Client: The target is the PRC-barrel domain-containing protein from Acidimicrobium ferrooxidans: MIAMAWLVNERGRVLGTLDAAGPVIWHTEDSHGLLISTPIALWSGLGELGDALALALDRNGLVRSTVRLHPWRPRLVVAPWRIVVLPRALWHDAPPSAGDRLEVRR

The starting nanobody, numbered sequentially along its chain, is: QVQLVESGGGLVQAGGSLRLSCAVSGRISGSYALGWFRQAPGKEREFVATIIWSDGRTLYADSVKGRFTISRDTAKNMVFLQMNSLKIEDTALYYCAVLEIPGEGAGGIDFDPDYWGQGTQVTVSS

This is the structural model for those sequences.
Amino acid sequence: MIAMAWLVNERGRVLGTLDAAGPVIWHTEDSHGLLISTPIALWSGLGELGDALALALDRNGLVRSTVRLHPWRPRLVVAPWRIVVLPRALWHDAPPSAGDRLEVRR
Amino acid sequence: QVQLVESGGGLVQAGGSLRLSCAVSGRISGSYALGWFRQAPGKEREFVATIIWSDGRTLYADSVKGRFTISRDTAKNMVFLQMNSLKIEDTALYYCAVLEIPGEGAGGIDFDPDYWGQGTQVTVSS
Repeated sequence: MIAMAWLVNERGRVLGTLDAAGPVIWHTEDSHGLLISTPIALWSGLGELGDALALALDRNGLVRSTVRLHPWRPRLVVAPWRIVVLPRALWHDAPPSAGDRLEVRR
Repeated sequence: QVQLVESGGGLVQAGGSLRLSCAVSGRISGSYALGWFRQAPGKEREFVATIIWSDGRTLYADSVKGRFTISRDTAKNMVFLQMNSLKIEDTALYYCAVLEIPGEGAGGIDFDPDYWGQGTQVTVSS
């Protein structure tokens, strides 16, 4: 089993762990976020989905946009490079914002 | 102002193929994707496929992946949907749509595209 990835901010704080996911999202869990290694993803709005935030990342780890995701409301997410989806349980004090720089560590 | 005109629908037997076309006219500012959506009788409109206009990257709904191919012809301002191995469940009114991408081409796009075509009917018989 390959080790999970960690999402880390500029201050070195771990924001959560990430599992790899395909670009069509049917399922989320409170324990970890999703790493989608494609520049487009579909939040299906069906299945076992909770509130989440999608982070549209460029190749330098800059958050170019954040996208609120809700159960029952399908959305497409477009990013320059990769997409991270954080369930509400991982927002803690404040979720990442556009302009933040993040790192995916393995 | 943007206009979208779909064509290529029709009646086809299960297992058959059709190719839908969408002609795009007018100006769209900024970054955008073109997509195909469909609506079967008594069901909600659902996403089928999309293509980012600038670089040609695509995304497909799980139900059509491997059977449908979206493509574009930038010289003719056209988008196509090649539909192979058609199933009865693919019967629907198919719409072409423009999905404007906010900002620098990053963000969220609702299932209420900025511009729609009138649709072309695809009917798959057993």

Consultant: The structures and binding effects here, however plausible, are computed rather than measured.

Client: The first trial combines Ile52Lys, Ala106Leu and Phe111Tyr in the binder. Should that combination be avoided?

Consultant: Yes, predicted binding drops sharply. Originally, Ile52 in CDR2 rests against target Ile40, while in CDR3 Ala106 meets target Pro80 and Phe111 meets target Leu42, Pro74 and Arg75. The variant has no reliable pose. Added charge, bulk or polarity could each disturb these contacts, so no single substitution takes the blame.

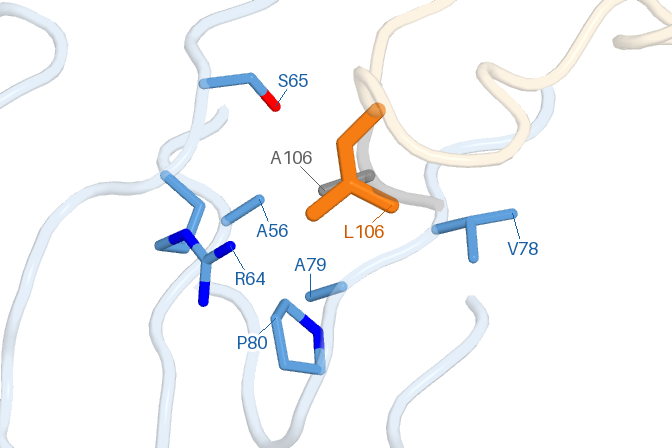
Ala106Leu near target Val78, Ala79 and Pro80, with the old side chain gray, the new one orange and target residues blue. In every panel, a dashed line is a polar contact in that particular model; the description keeps to bonds found in a majority of the models.

Client: Is Leu59Ser an upgrade?

Consultant: No, it is a large predicted downgrade. Leu59 in CDR2 lies against target Pro23, Ile40, Ala41 and Leu42. Small, polar serine probably cannot cover that hydrophobic patch, and no convincing complex emerges.

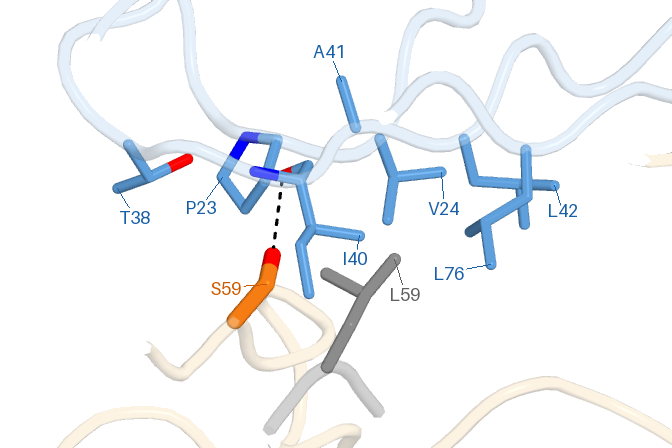
Leu59Ser beside target Pro23, Ile40, Ala41 and Leu42.

Client: Is binding diminished in the Gly107Arg variant?

Consultant: Yes, greatly diminished in the predictions. Gly107 in CDR3 hydrogen-bonds backbone to backbone with target Val78, a strand residue. With arginine the placement becomes uncertain. Such a close approach may depend on glycine's tiny size or flexibility.

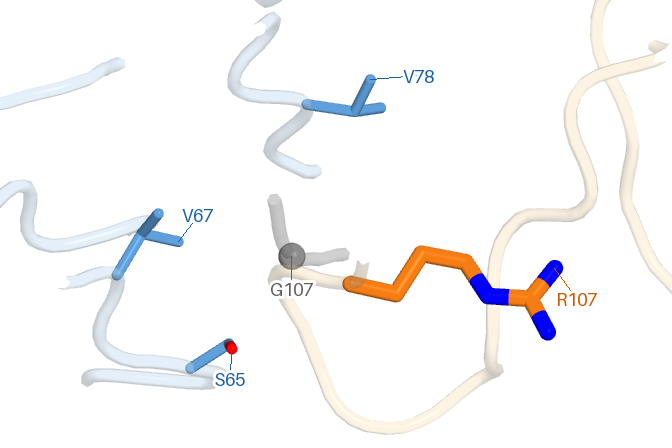
Gly107Arg, laid onto the earlier design's pose, with target Ser65, Val67 and Val78.

Client: Does Gly108Ile reduce the binder's affinity?

Consultant: Yes, it reduces the predicted affinity. Gly108 only grazes target Val67, Arg75 and Leu76, but its CDR3 neighbours both bond to the target's backbone. Branched isoleucine may distort that stretch, and the variant lacks a dependable pose.

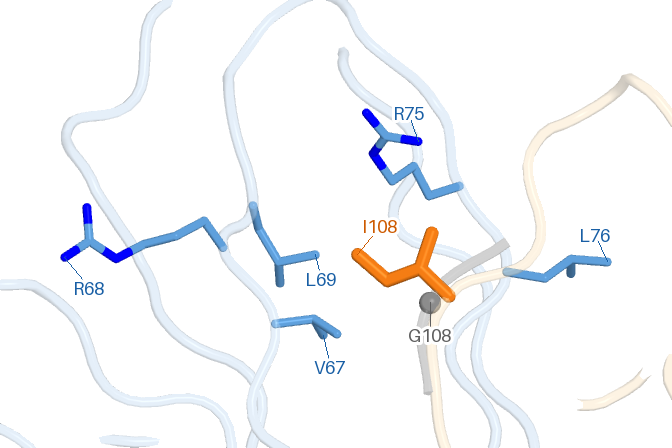
Gly108Ile near target Val67, Arg75 and Leu76.

Client: Would a variant with Leu59Arg, Gly107Met and Ile109Phe bind better or worse than the incumbent?

Consultant: Far worse, by prediction, with no trustworthy pose. It puts charge at Leu59's hydrophobic patch, adds a side chain at Gly107 and enlarges Ile109, which touches target Leu76 and bonds to its backbone. Any of these could be responsible.

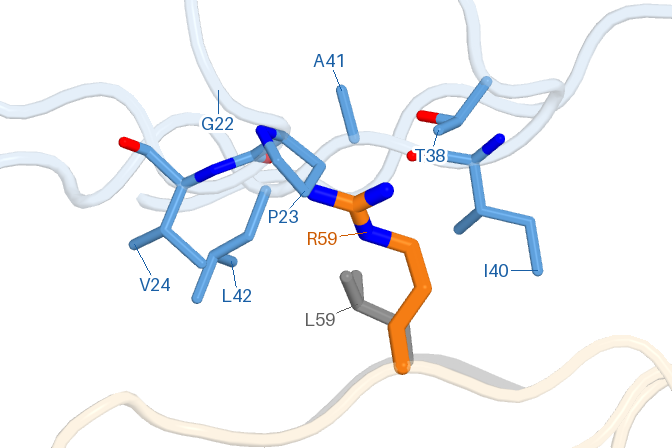
Leu59Arg, laid onto the earlier design's pose, with target Pro23, Ile40, Ala41 and Leu42.

Client: Should Gly105Arg be avoided?

Consultant: Yes, modelled binding drops. Gly105 in CDR3 merely brushes target Val78, and the arginine variant cannot be placed with confidence. So faint a contact explains little; perhaps the loop needs glycine to bend here.

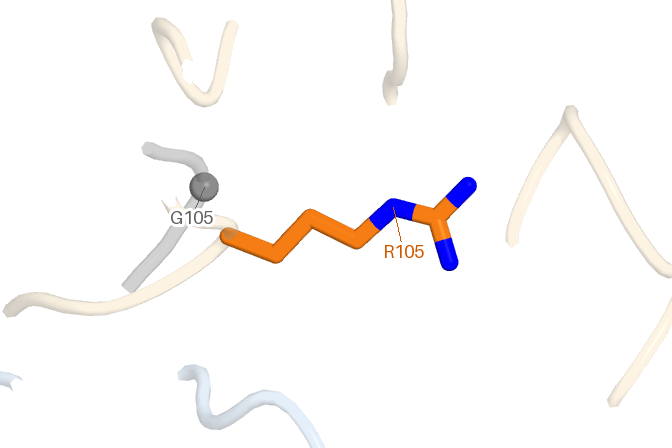
Gly105Arg, with no target residue close enough to be drawn.

Client: Are Ser31Pro, Arg57Leu and Phe111Leu together an upgrade?

Consultant: Yes, a predicted upgrade, and this becomes the incumbent. Position 31 in CDR1 has no consistent target contact either way, and Leu57 in CDR2 meets target Pro39 as arginine did. Leu111 gives up phenylalanine's contacts with target Leu42 and Arg75, but keeps target Pro74 and gains a backbone hydrogen bond to it. The smaller side chain may let the backbones approach, though this trial cannot apportion credit.

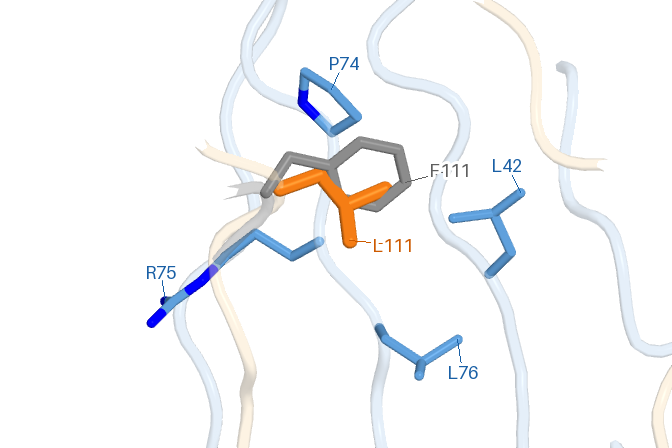
Phe111Leu with target Leu42, Pro74, Arg75 and Leu76.

Client: Is binding diminished with Leu59Val?

Consultant: Yes, it is expected to weaken. In the incumbent, Leu59 reaches target Pro23, Ile40 and Ala41, whereas valine retains only Ile40. Being hydrophobic seems insufficient here without leucine's length.

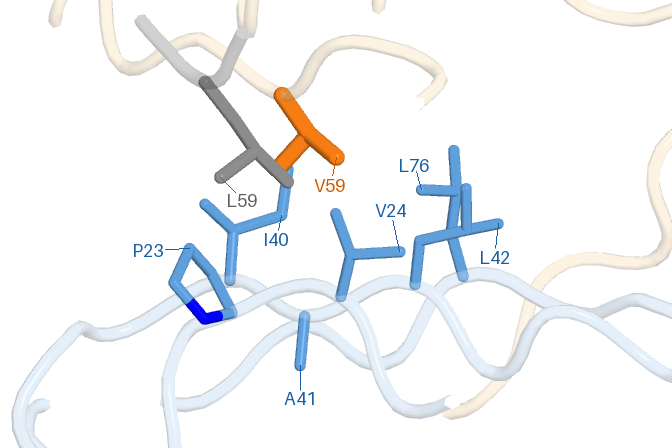
Leu59Val near target Pro23, Ile40 and Ala41.

Client: Does Ile101Arg reduce affinity?

Consultant: Yes, the computed affinity falls steeply. Ile101 in CDR3 nestles against target Val78. A long, charged side chain is presumably a poor partner for valine, and no credible pose remains.

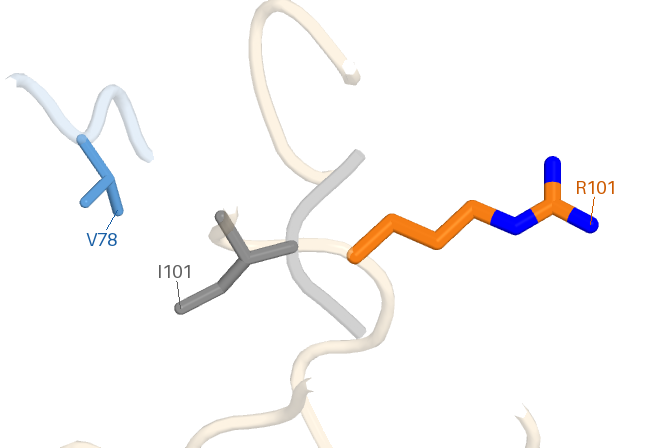
Ile101Arg beside target Val78.

Client: Would Leu57Arg bind better or worse than the incumbent?

Consultant: Better, according to the predictions, so the restored arginine is carried forward. Both residues lean on target Pro39, so that contact does not explain the gain. Arginine may suit the site because its hydrocarbon stem can touch proline while its charge stays in water. The earlier improvement therefore probably comes from Ser31Pro, Phe111Leu or both.

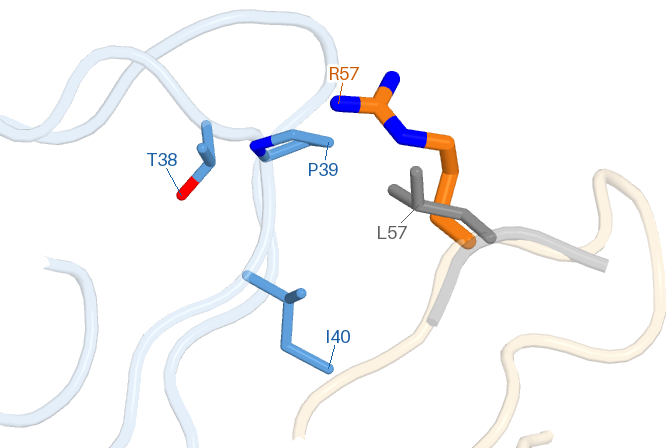
Leu57Arg with target Thr38, Pro39 and Ile40.

Client: Should Asp110Thr be avoided?

Consultant: Yes, predicted binding falls heavily. Asp110 in CDR3 forms a salt bridge with target Arg75. Neutral threonine cannot supply that charge pairing, which likely explains why the variant has no well-defined pose.

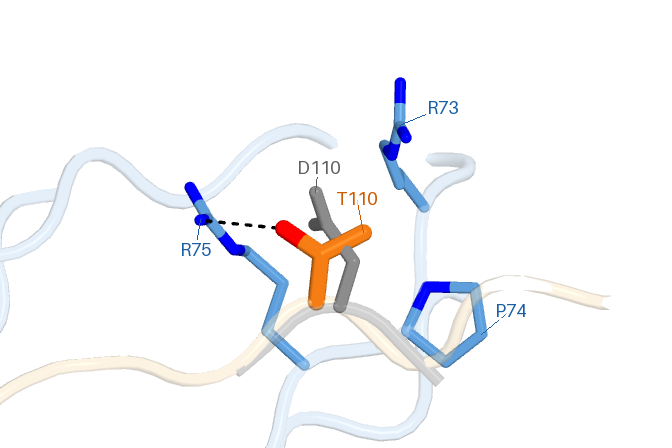
Asp110Thr near target Arg73, Pro74 and Arg75.

Client: Is the combination of Leu59Asn, Ile101Val and Gly108Pro an upgrade?

Consultant: No, it is a major predicted downgrade, without a reliable complex. Asparagine brings polarity to the patch around target Ile40, valine shortens the partner of target Val78, and proline constrains the backbone near target Leu76. All are plausible costs, but their effects cannot be separated.

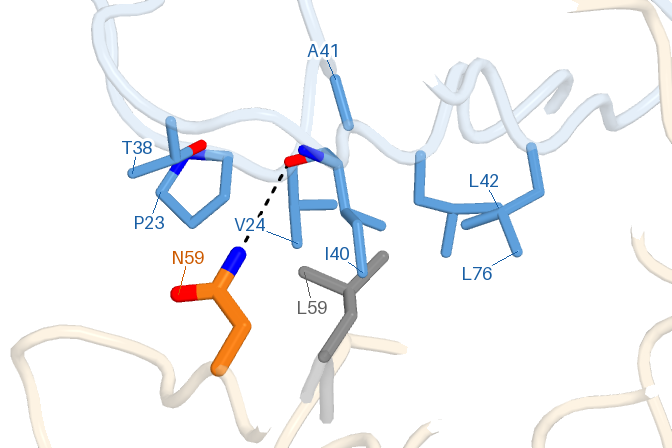
Leu59Asn beside target Pro23, Ile40, Ala41 and Leu42.

Client: Is binding diminished in the Ile52Phe variant?

Consultant: Yes, severely so in the predictions. Phenylalanine keeps isoleucine's contact with target Ile40 and adds target Pro39 and Val78. Elsewhere, however, binder Leu59 loses target Leu42, and the framework's Asp62 loses its hydrogen bond to target Trp26. The ring may shift the binder, gaining local contact at the expense of the wider fit.

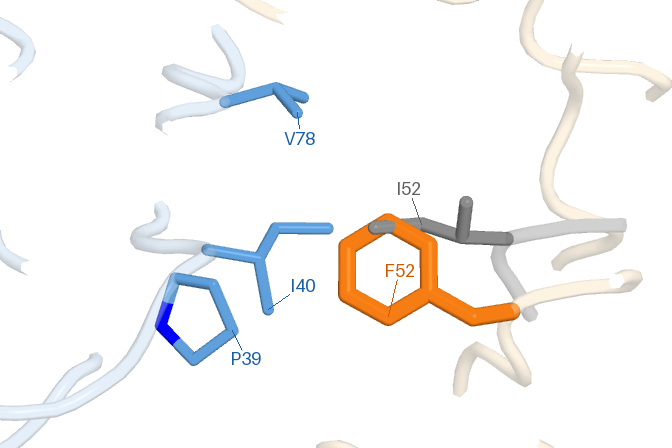
Ile52Phe with target Pro39, Ile40 and Val78.

Client: Does Thr50Tyr reduce affinity?

Consultant: Yes, it cuts the predicted affinity substantially. Thr50 in CDR2 has only glancing contact with target Ile40 and Leu76, and the tyrosine variant has no convincing pose. The space there is probably too small for an aromatic ring.

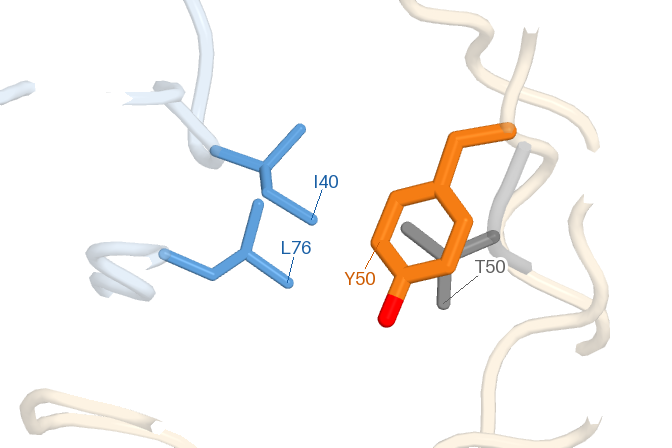
Thr50Tyr near target Ile40 and Leu76.

Client: Would Leu99His bind better or worse than the incumbent?

Consultant: Much worse, as modelled. Leu99 in CDR3 lightly touches target Leu76, while histidine makes no lasting target contact. That small loss hardly accounts for the result; leucine may also support the loop's shape.

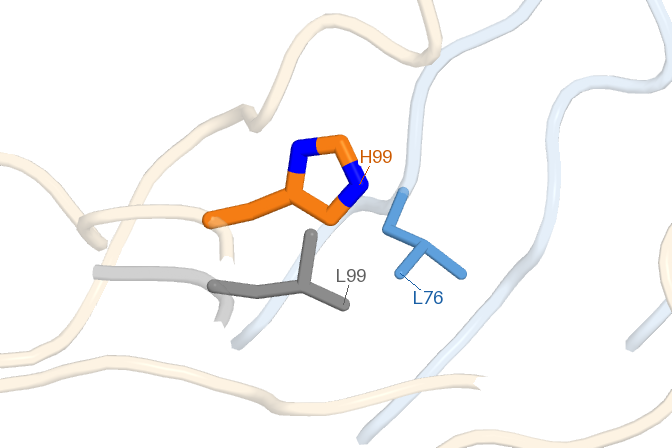
Leu99His near target Leu76.

Client: Should Gly107Val be avoided?

Consultant: Yes, predicted binding drops steeply, and the pose holding Gly107's backbone bond to target Val78 is no longer dependable. Since uncharged valine fares badly just as arginine does, the likely problem is having a side chain here rather than its charge.

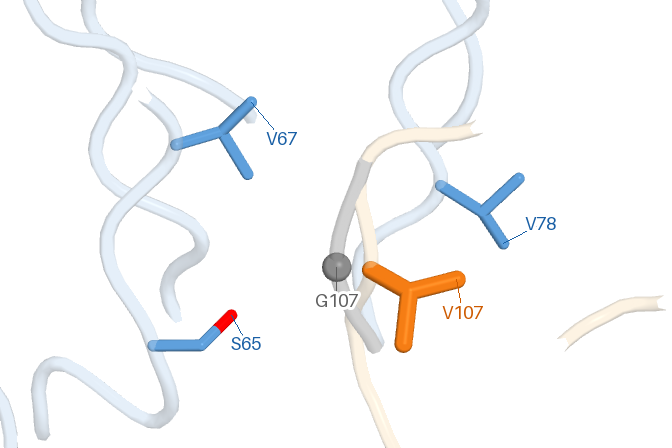
Gly107Val with target Ser65, Val67 and Val78.

Client: Is Ile109Val an upgrade?

Consultant: Yes, a predicted upgrade, and it joins the incumbent. Valine keeps the backbone hydrogen bond to target Leu76 but drops isoleucine's packing against it. The contacts do not explain the gain, though valine suits an extended backbone and its smaller size may ease the fit.

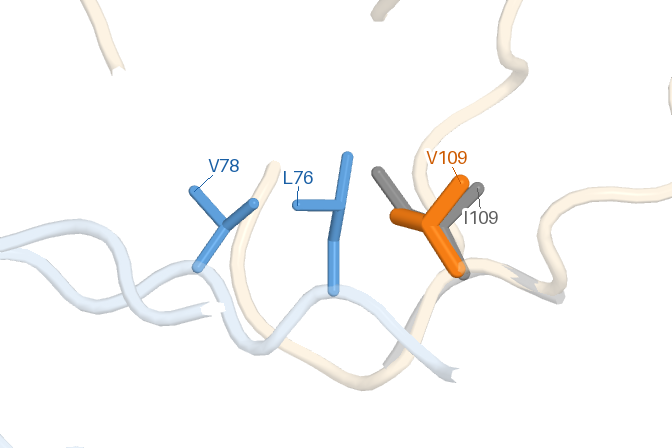
Ile109Val beside target Leu76 and Val78.

Client: With Val109 in place, is binding diminished by Gly108Ile?

Consultant: Yes, greatly diminished by prediction. Glycine again just skims target Val67, Arg75 and Leu76, and isoleucine again leaves the pose unresolved. The same direction in both backgrounds suggests a need for glycine's size or flexibility.

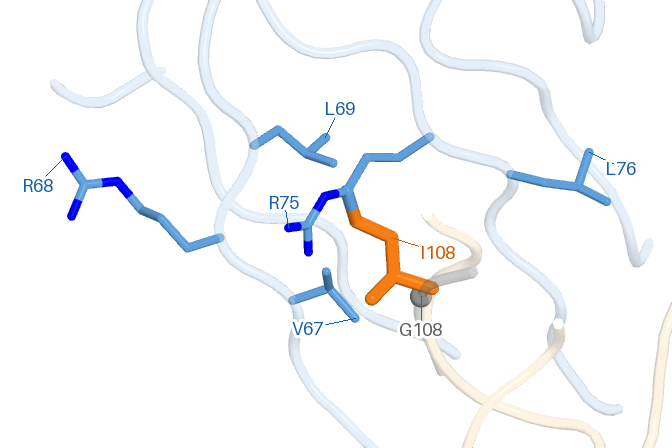
Gly108Ile with target Val67, Arg75 and Leu76.

Client: Does Gly105Val reduce affinity?

Consultant: Yes, the predicted reduction is large. Valine extends glycine's faint contact with target Val78 to Ala79 and Pro80, but packs firmly on none, and binder Asp62 loses its contact with target Val24. Together with the arginine result, this suggests that a side chain here reshapes the loop.

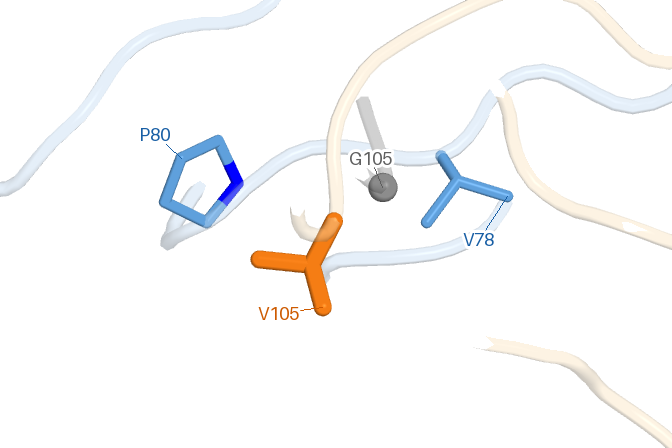
Gly105Val near target Val78 and Pro80.

Client: Which design is best overall?

Consultant: The one carrying Ser31Pro, Ile109Val and Phe111Leu, with Arg57 restored. It has a confidently modelled interface and is predicted to bind far better than the start: QVQLVESGGGLVQAGGSLRLSCAVSGRISGPYALGWFRQAPGKEREFVATIIWSDGRTLYADSVKGRFTISRDTAKNMVFLQMNSLKIEDTALYYCAVLEIPGEGAGGVDLDPDYWGQGTQVTVSS

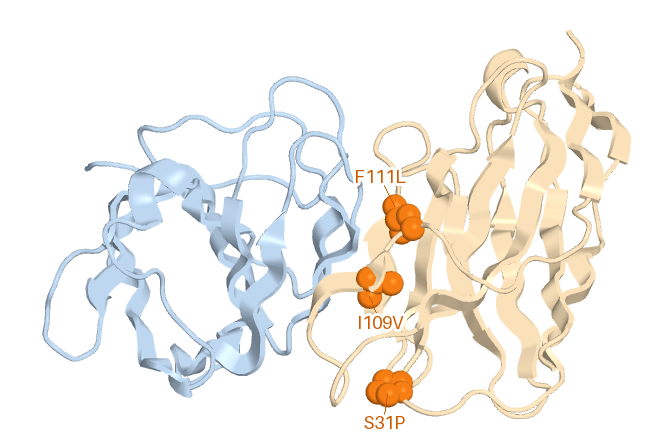
The whole final complex, with the target pale blue, the binder pale orange and side chains that differ from the start as orange spheres.

Client: What does this target want from a binder?

Consultant: The predictions favor a CDR3 that runs along the target's strand, with binder Gly107 and Val109 bonding to the backbone of target Val78 and Leu76. They favor glycine at binder positions 105, 107 and 108, and acidic Asp110 facing target Arg73 and Arg75.

Around that, they favor moderately sized hydrophobic side chains: binder Leu59 across target Pro23, Ile40, Ala41 and Leu42, Ile52 on target Ile40, Ile101 on target Val78, and Leu111 on target Pro74 and Leu76. Binder Arg57 on target Pro39 and Ala106 on target Pro80 complete the loop contacts. From the framework, Phe47 meets target Leu42 and Leu76, and Asp62 meets target Val24 and Trp26.

They disfavor side chains at those glycines, aromatic bulk at binder positions 50 and 52, a shorter or polar residue at 59, histidine at 99, arginine at 101 and loss of the charge at 110.